Designing a minibinder against a bacterial C_GCAxxG_C_C family protein

The target is a bacterial protein of the C_GCAxxG_C_C family, or possibly one domain of it.

Target sequence: MTPKDMRKKAVVMMAVQKFHCSQAIAIVGQEKLEKDNDDLIRAMGAFGGGLGGNGEVCGALAGGLAVLGLRYSRAHQEEKENPQMWGAAEELVRRFRDEIVKQNGSILCRDISCVDWKNREQVKAFYNGEKVKDCIRIVGETAMLVGELLERR

Starting minibinder, 90 residues: GYEVDGERLIVEVFKDEDGDKVMRFNVEGLEDPDDIDEIAEIILNNLDDEDIPEEKKIEILHSALAVAIIYGSEELEKIVGEKLLEIINQ

Predicted starting complex, target first:
Amino acid sequence: MTPKDMRKKAVVMMAVQKFHCSQAIAIVGQEKLEKDNDDLIRAMGAFGGGLGGNGEVCGALAGGLAVLGLRYSRAHQEEKENPQMWGAAEELVRRFRDEIVKQNGSILCRDISCVDWKNREQVKAFYNGEKVKDCIRIVGETAMLVGELLERR
Amino acid sequence: GYEVDGERLIVEVFKDEDGDKVMRFNVEGLEDPDDIDEIAEIILNNLDDEDIPEEKKIEILHSALAVAIIYGSEELEKIVGEKLLEIINQ
């Protein structure tokens, strides 16, 4: 599965399968790593809407960091975390900010989506209007960037 | 169902368990289809079907938006956006 395939699939996962942005990235990212962990996808659910619907950090970025953690971090006391994780994470966040959401001016969901997730009418307008398209594009571009990082590093 | 660019993009129109028309996209292995306008026409023609509930029309439009973003079609993105706004403003 190439980074371009990851872009396409993440867009489908979010726009058609209705996964949260964080989940869409984790789905394609773990598939790139040849992993199949449903609990990871469930765990990413609450990262949607900028950390639990609070408009904070974009869920696509959070999902990308989770994928890097799958490859580089540890789950057991006897394991060693790969120190390359921090360089990969820095590059992901920097390129997300400077390349993917540059025109949005922020990595925060509330600034990218222009939605207060606690306002039901704004949420309905988001899913039924054009504002959702920026988030779908961002999810695709973020998945592709994650794929490129996984291949290069 | 509809088949555009053979096995690379499959647009399926079928009835779900409740008898509602739905559209499903399979974009696996899709590269750069030359007939994005044909895909757009198929999608938009199915939106004119009065048997499709509004909720399902929104789902179709979100799928069309995915196709437009994947293939970089600004025209399809605009058409989809206008249709979504019409639904909101009724």

The site is mostly helical and joins two stretches of the target, R7 to K18 and K124 to R137. It mixes hydrophobic residues such as V11, V12, V16 and I136 with many lysines and arginines.

All structures and outcomes here are computed, from predicted models judged at the interface, and none is measured. Each step mutates the binder and is compared with the incumbent, the best design so far. The first incumbent is the starting design, which the prediction cannot place reliably on the target.

Step 1, L65Y+I69T, ranks worse. It puts a bulky aromatic and a small polar residue into the binder's second helix, but neither design docks convincingly, so contacts cannot explain the drop.

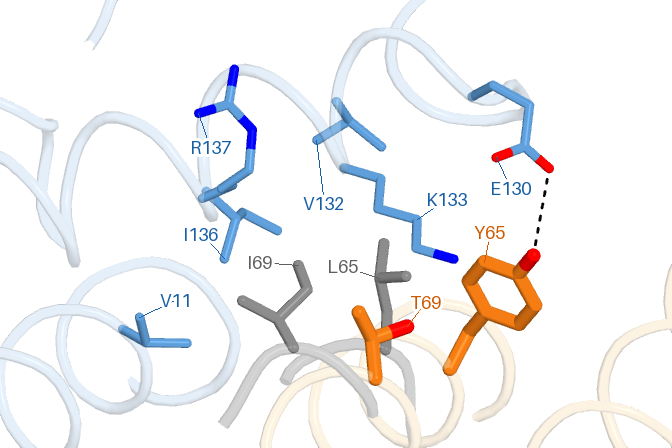
L65Y+I69T near target V132, K133 and I136, with old side chains gray, new ones orange and target residues blue, as in all close-ups. Only one of the repeated predictions is pictured each time, with dashes for its possible hydrogen bonds; a bond that most other predictions lack is treated as absent in the text.

Step 2, L65I+E82K, leaves the ranking about level. An isomer swap in the second helix and a charge reversal in the third leave the placement uncertain, and the start remains the incumbent.

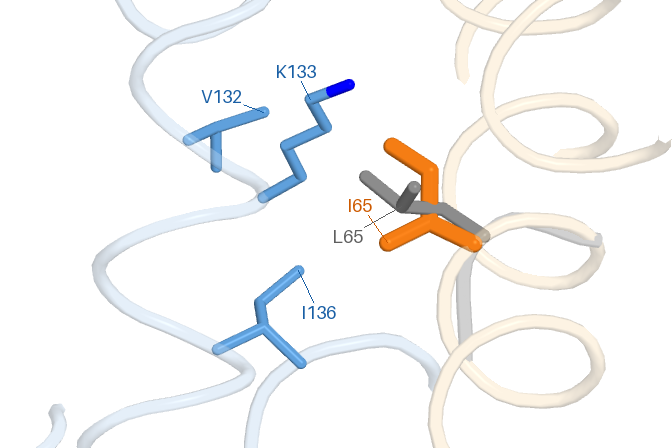
L65I with target V132, K133 and I136.

In step 3, I69D+I70E ranks worse. Two hydrophobic residues of the second helix become acids. That might seem to suit a basic site, but no reliable pose emerges.

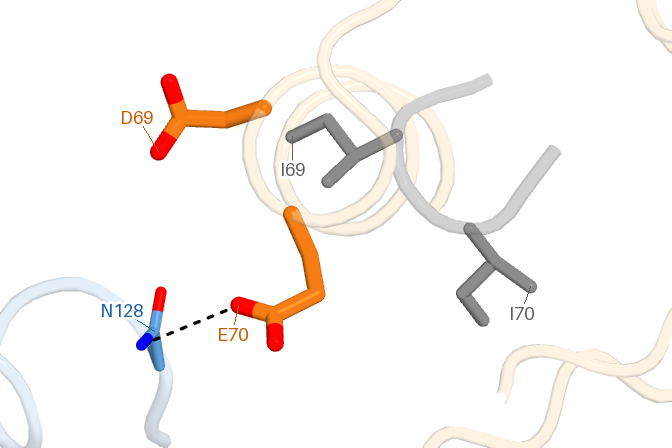
I69D+I70E near target N128, with the old binder laid onto the new pose.

Step 4, L30F+E31D, makes little difference to the ranking and is not kept. A larger hydrophobe and a shorter acid in a binder loop leave the docking unresolved.

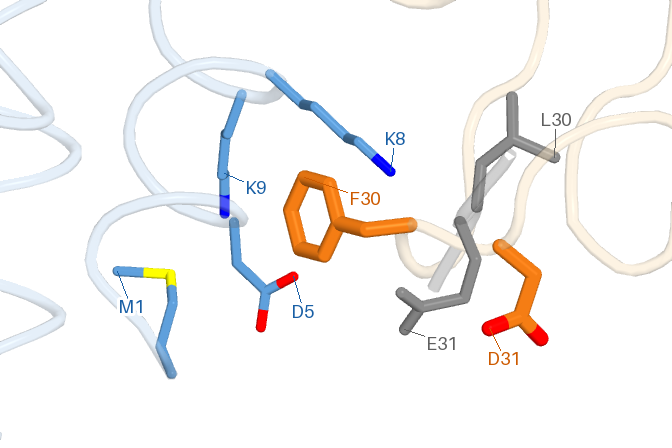
L30F+E31D with target D5, K8 and K9.

With step 5, H62M+G81S, the design ranks worse. The second helix loses a polar ring and the third gains a hydroxyl, again with no trustworthy contacts to interpret.

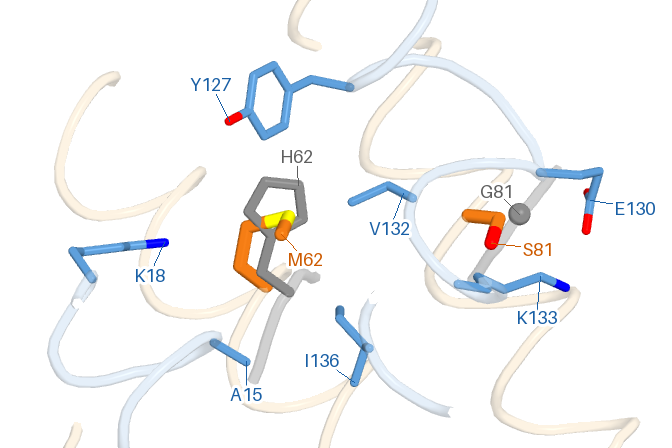
H62M+G81S with target A15, K18, Y127 and E130.

Step 6, V27K+I70W, ranks worse. Neither the new loop charge nor the large ring in the second helix settles the binder's position.

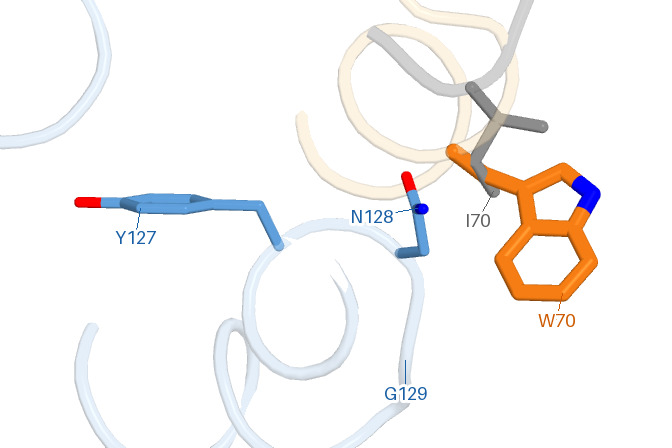
I70W near target Y127, N128 and G129, with the old binder laid onto the new pose.

Step 7, I58A+L84A, ranks worse. Trimming the second and third helices removes hydrophobic surface, though the pose is too uncertain to say whether that is the cause.

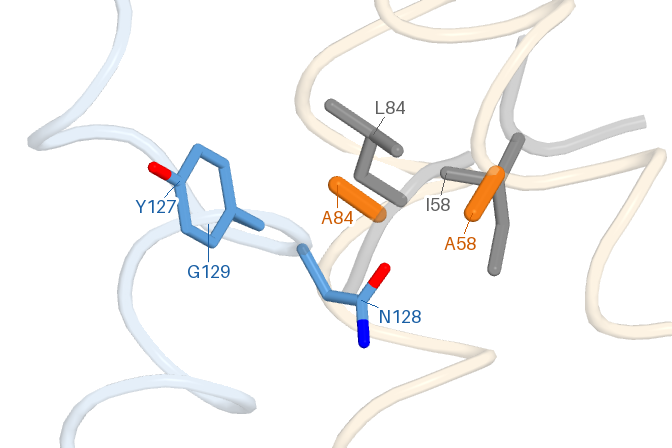
I58A+L84A with target Y127, N128 and G129.

Step 8, L30V+L85R, ranks better and becomes the incumbent. The binder now has a credible pose, in which R85 on its third helix forms a salt bridge with target E130, something leucine cannot do. V30, in a loop, makes no consistent contact. The charge pair is the likelier explanation, but the mutations are not tested separately.

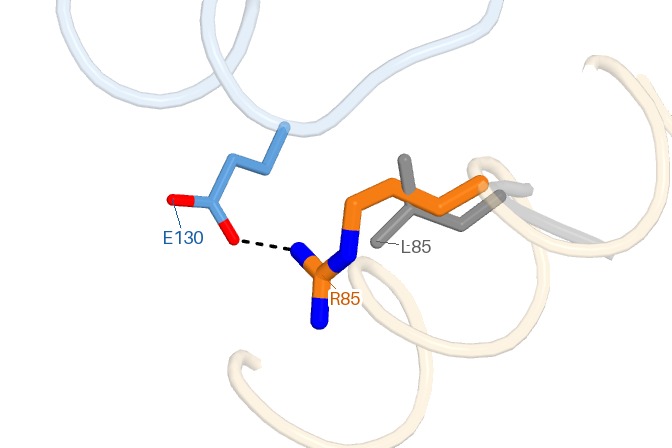
L85R with target E130.

In step 9, G72E+I88N ranks better, and both mutations carry forward. The loop glycine made no steady contact, whereas E72 just reaches target R7, bringing an acid toward a positive charge. On the third helix, N88 rests against target N128 as the isoleucine did, perhaps a better match for that polar neighbour. Either could contribute.

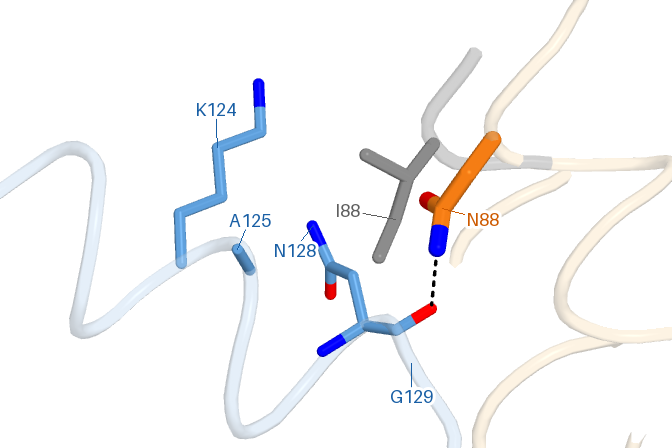
I88N with target K124, A125, N128 and G129.

Step 10, L65R+I69V, gives weaker predicted binding. Binder L65 lay against target K133; R65 instead lies on target V132 and hydrogen-bonds to the backbone of target Y127. V69 keeps the isoleucine's contacts with target R7, I136 and R137. Binder H62 loses its hold on target Y127, and binder I58 leaves target N128, so the arginine may be displacing existing contacts to make its own.

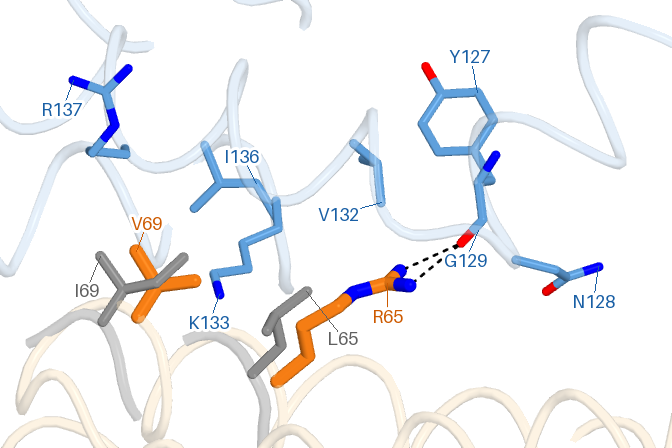
L65R+I69V with target Y127, V132, K133 and I136.

Step 11, F25L+E77P, ranks worse. Binder E77, on the third helix, formed salt bridges with target K133 and R137, and proline makes neither. L25, on the second strand, only grazes target V12, where the phenylalanine had no steady contact. The lost charge pairing plausibly dominates, and proline may also strain the helix.

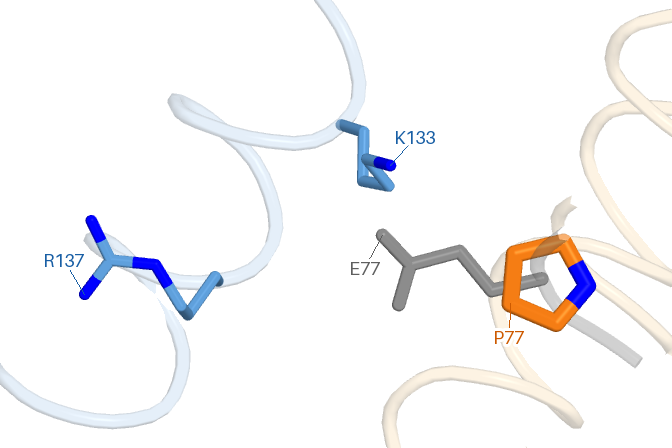
E77P with target K133 and R137.

For step 12, L65V+A66V, predicted binding is far weaker. V65 still meets target K133, and V66 presses on target V16, which the alanine only brushed, while binder H62 stops resting on target Y127. These changes hardly explain so large a drop. Adjacent beta-branched residues may suit the second helix poorly.

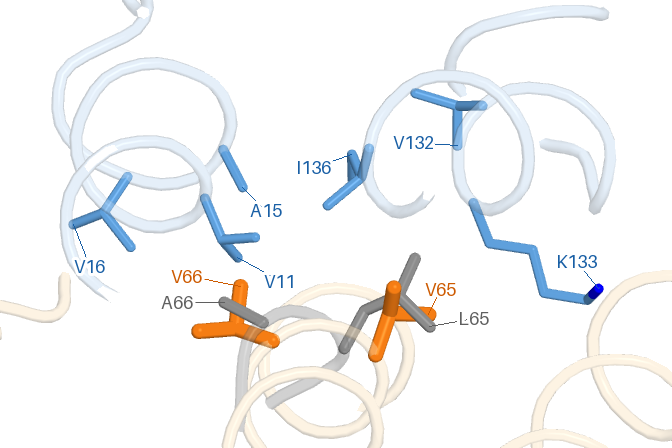
L65V+A66V with target V11, A15, V16 and K133.

Step 13, V27R+L84E, ranks worse. The loop valine sat on target V12, but R27 finds no steady partner. Binder L84 covered target G129, whereas E84 only skims target Y127. The pose shifts, drawing binder I58 and H62 away from target N128 and Y127 and bringing binder E77 near the like charge of target E130. Charges seem poor substitutes for these nonpolar contacts.

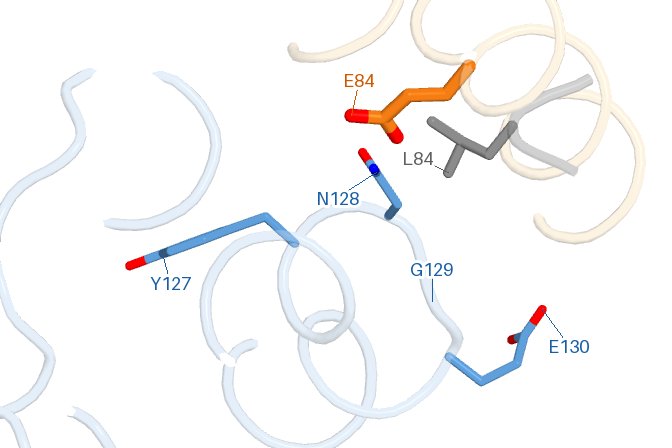
L84E with target Y127, N128, G129 and E130.

In step 14, I70Q+E72S ranks far worse, and the pose becomes unreliable. Binder I70 had nestled against target K8 and V11, with a backbone hydrogen bond to target R7, which binder E72 also approached. Removing a hydrophobe and an acid together probably unseats this end of the second helix.

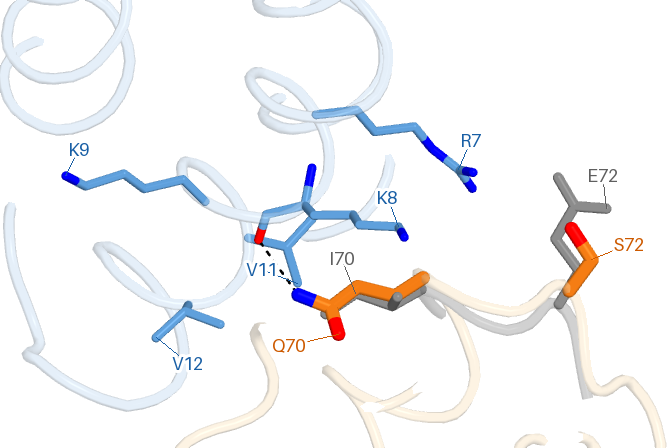
I70Q+E72S with target R7, K8 and V11.

Step 15, L9G+E31K, makes predicted binding far stronger and gives a new incumbent. Neither new loop residue contacts the target consistently; previously L9 did not either, and E31 only grazed target K8. The gains lie elsewhere: binder E28 forms a salt bridge with target K8, binder R24 leans on target V16, and binder L84 reaches target N128. The effect looks indirect, perhaps through loop rearrangement, and cannot be assigned to either mutation.

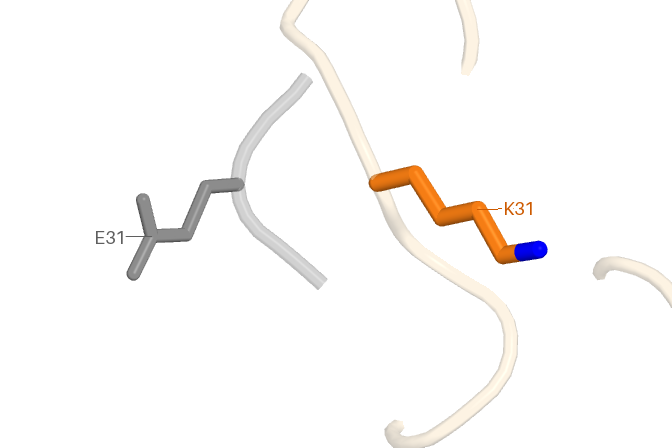
E31K, with the old binder laid onto the new pose and no target residue close enough to draw.

Step 16, S63I+L65E, ranks far worse. On the second helix, I63 makes fuller contact with target V16 than the serine did, and E65 stays against target K133 without forming a salt bridge. Binder R24 loses target V16, binder E28 loses target K8, and binder H62 loses its bond to the backbone of target Y127. The isoleucine may crowd out R24, and the acid may be uncomfortably buried.

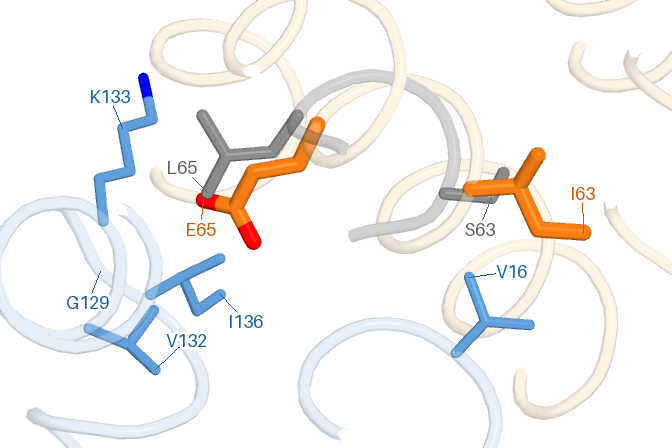
S63I+L65E with target V16, V132, K133 and I136.

With step 17, L47I+H62M, predicted binding is about unchanged, so the incumbent stays. Loop position 47 makes no steady contact either way. Binder H62 hydrogen-bonded to target K18 and the backbone of target Y127; M62 instead settles against target A15 and V132, while binder E59 picks up a salt bridge with target K18. One set of contacts appears to compensate for the other.

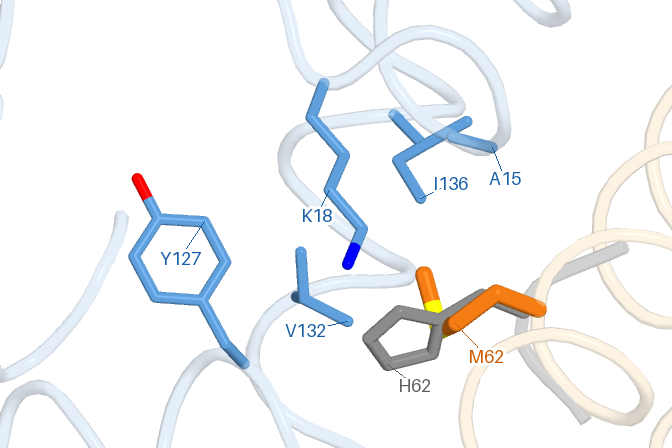
H62M with target A15, K18, Y127 and V132.

Step 18, R24V+I69D, ranks far worse and leaves no dependable pose. Binder R24 had reached from the second strand to target V16, and binder I69 lay on target I136 with a backbone hydrogen bond to target R7. Valine may be too short, and aspartate is probably costly against a hydrophobic neighbour.

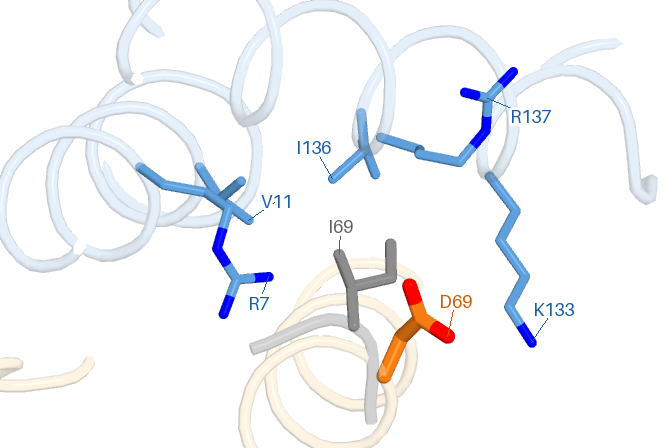
I69D with target R7, V11, K133, I136 and R137.

The best design overall is the step 15 incumbent, carrying L9G+L30V+E31K+G72E+L85R+I88N. It ranks far better than the start, and its interface is predicted with confidence.

Final sequence: GYEVDGERGIVEVFKDEDGDKVMRFNVEGVKDPDDIDEIAEIILNNLDDEDIPEEKKIEILHSALAVAIIYESEELEKIVGEKLREINNQ

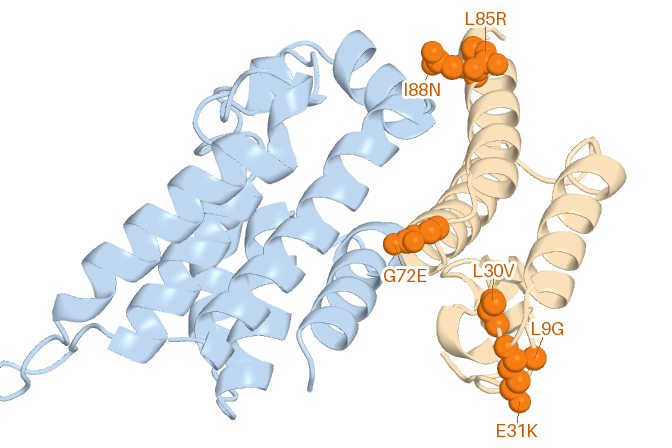
The final complex, with the target pale blue, the binder pale orange and side chains that differ from the start as orange spheres.

The predictions favor a hydrophobic centre on the binder's second helix, with L65 against target K133, I69 on target I136 and I70 on target K8 and V11. The backbone at binder 69 and 70 also hydrogen-bonds to target R7. Further packing comes from binder V27 on target K8 and V12, R24 on target V16, and I58, L84 and N88 around target N128. Position 62 appears to accept either histidine's hydrogen bonds or methionine's packing.

Around that centre, the models favor matched charges: binder E28 with target K8, E72 with target R7, E77 with target K133 and R137, and R85 with target E130. Loops with no direct contact can matter too. Because every mutation came in a pair, the warnings are inferences: avoid charged or polar replacements at binder 27, 65, 69, 70 and 84, proline at 77, and extra bulk at 63 or 66. Even on this basic surface, the predictions favor acids that meet a charged partner without displacing hydrophobic packing.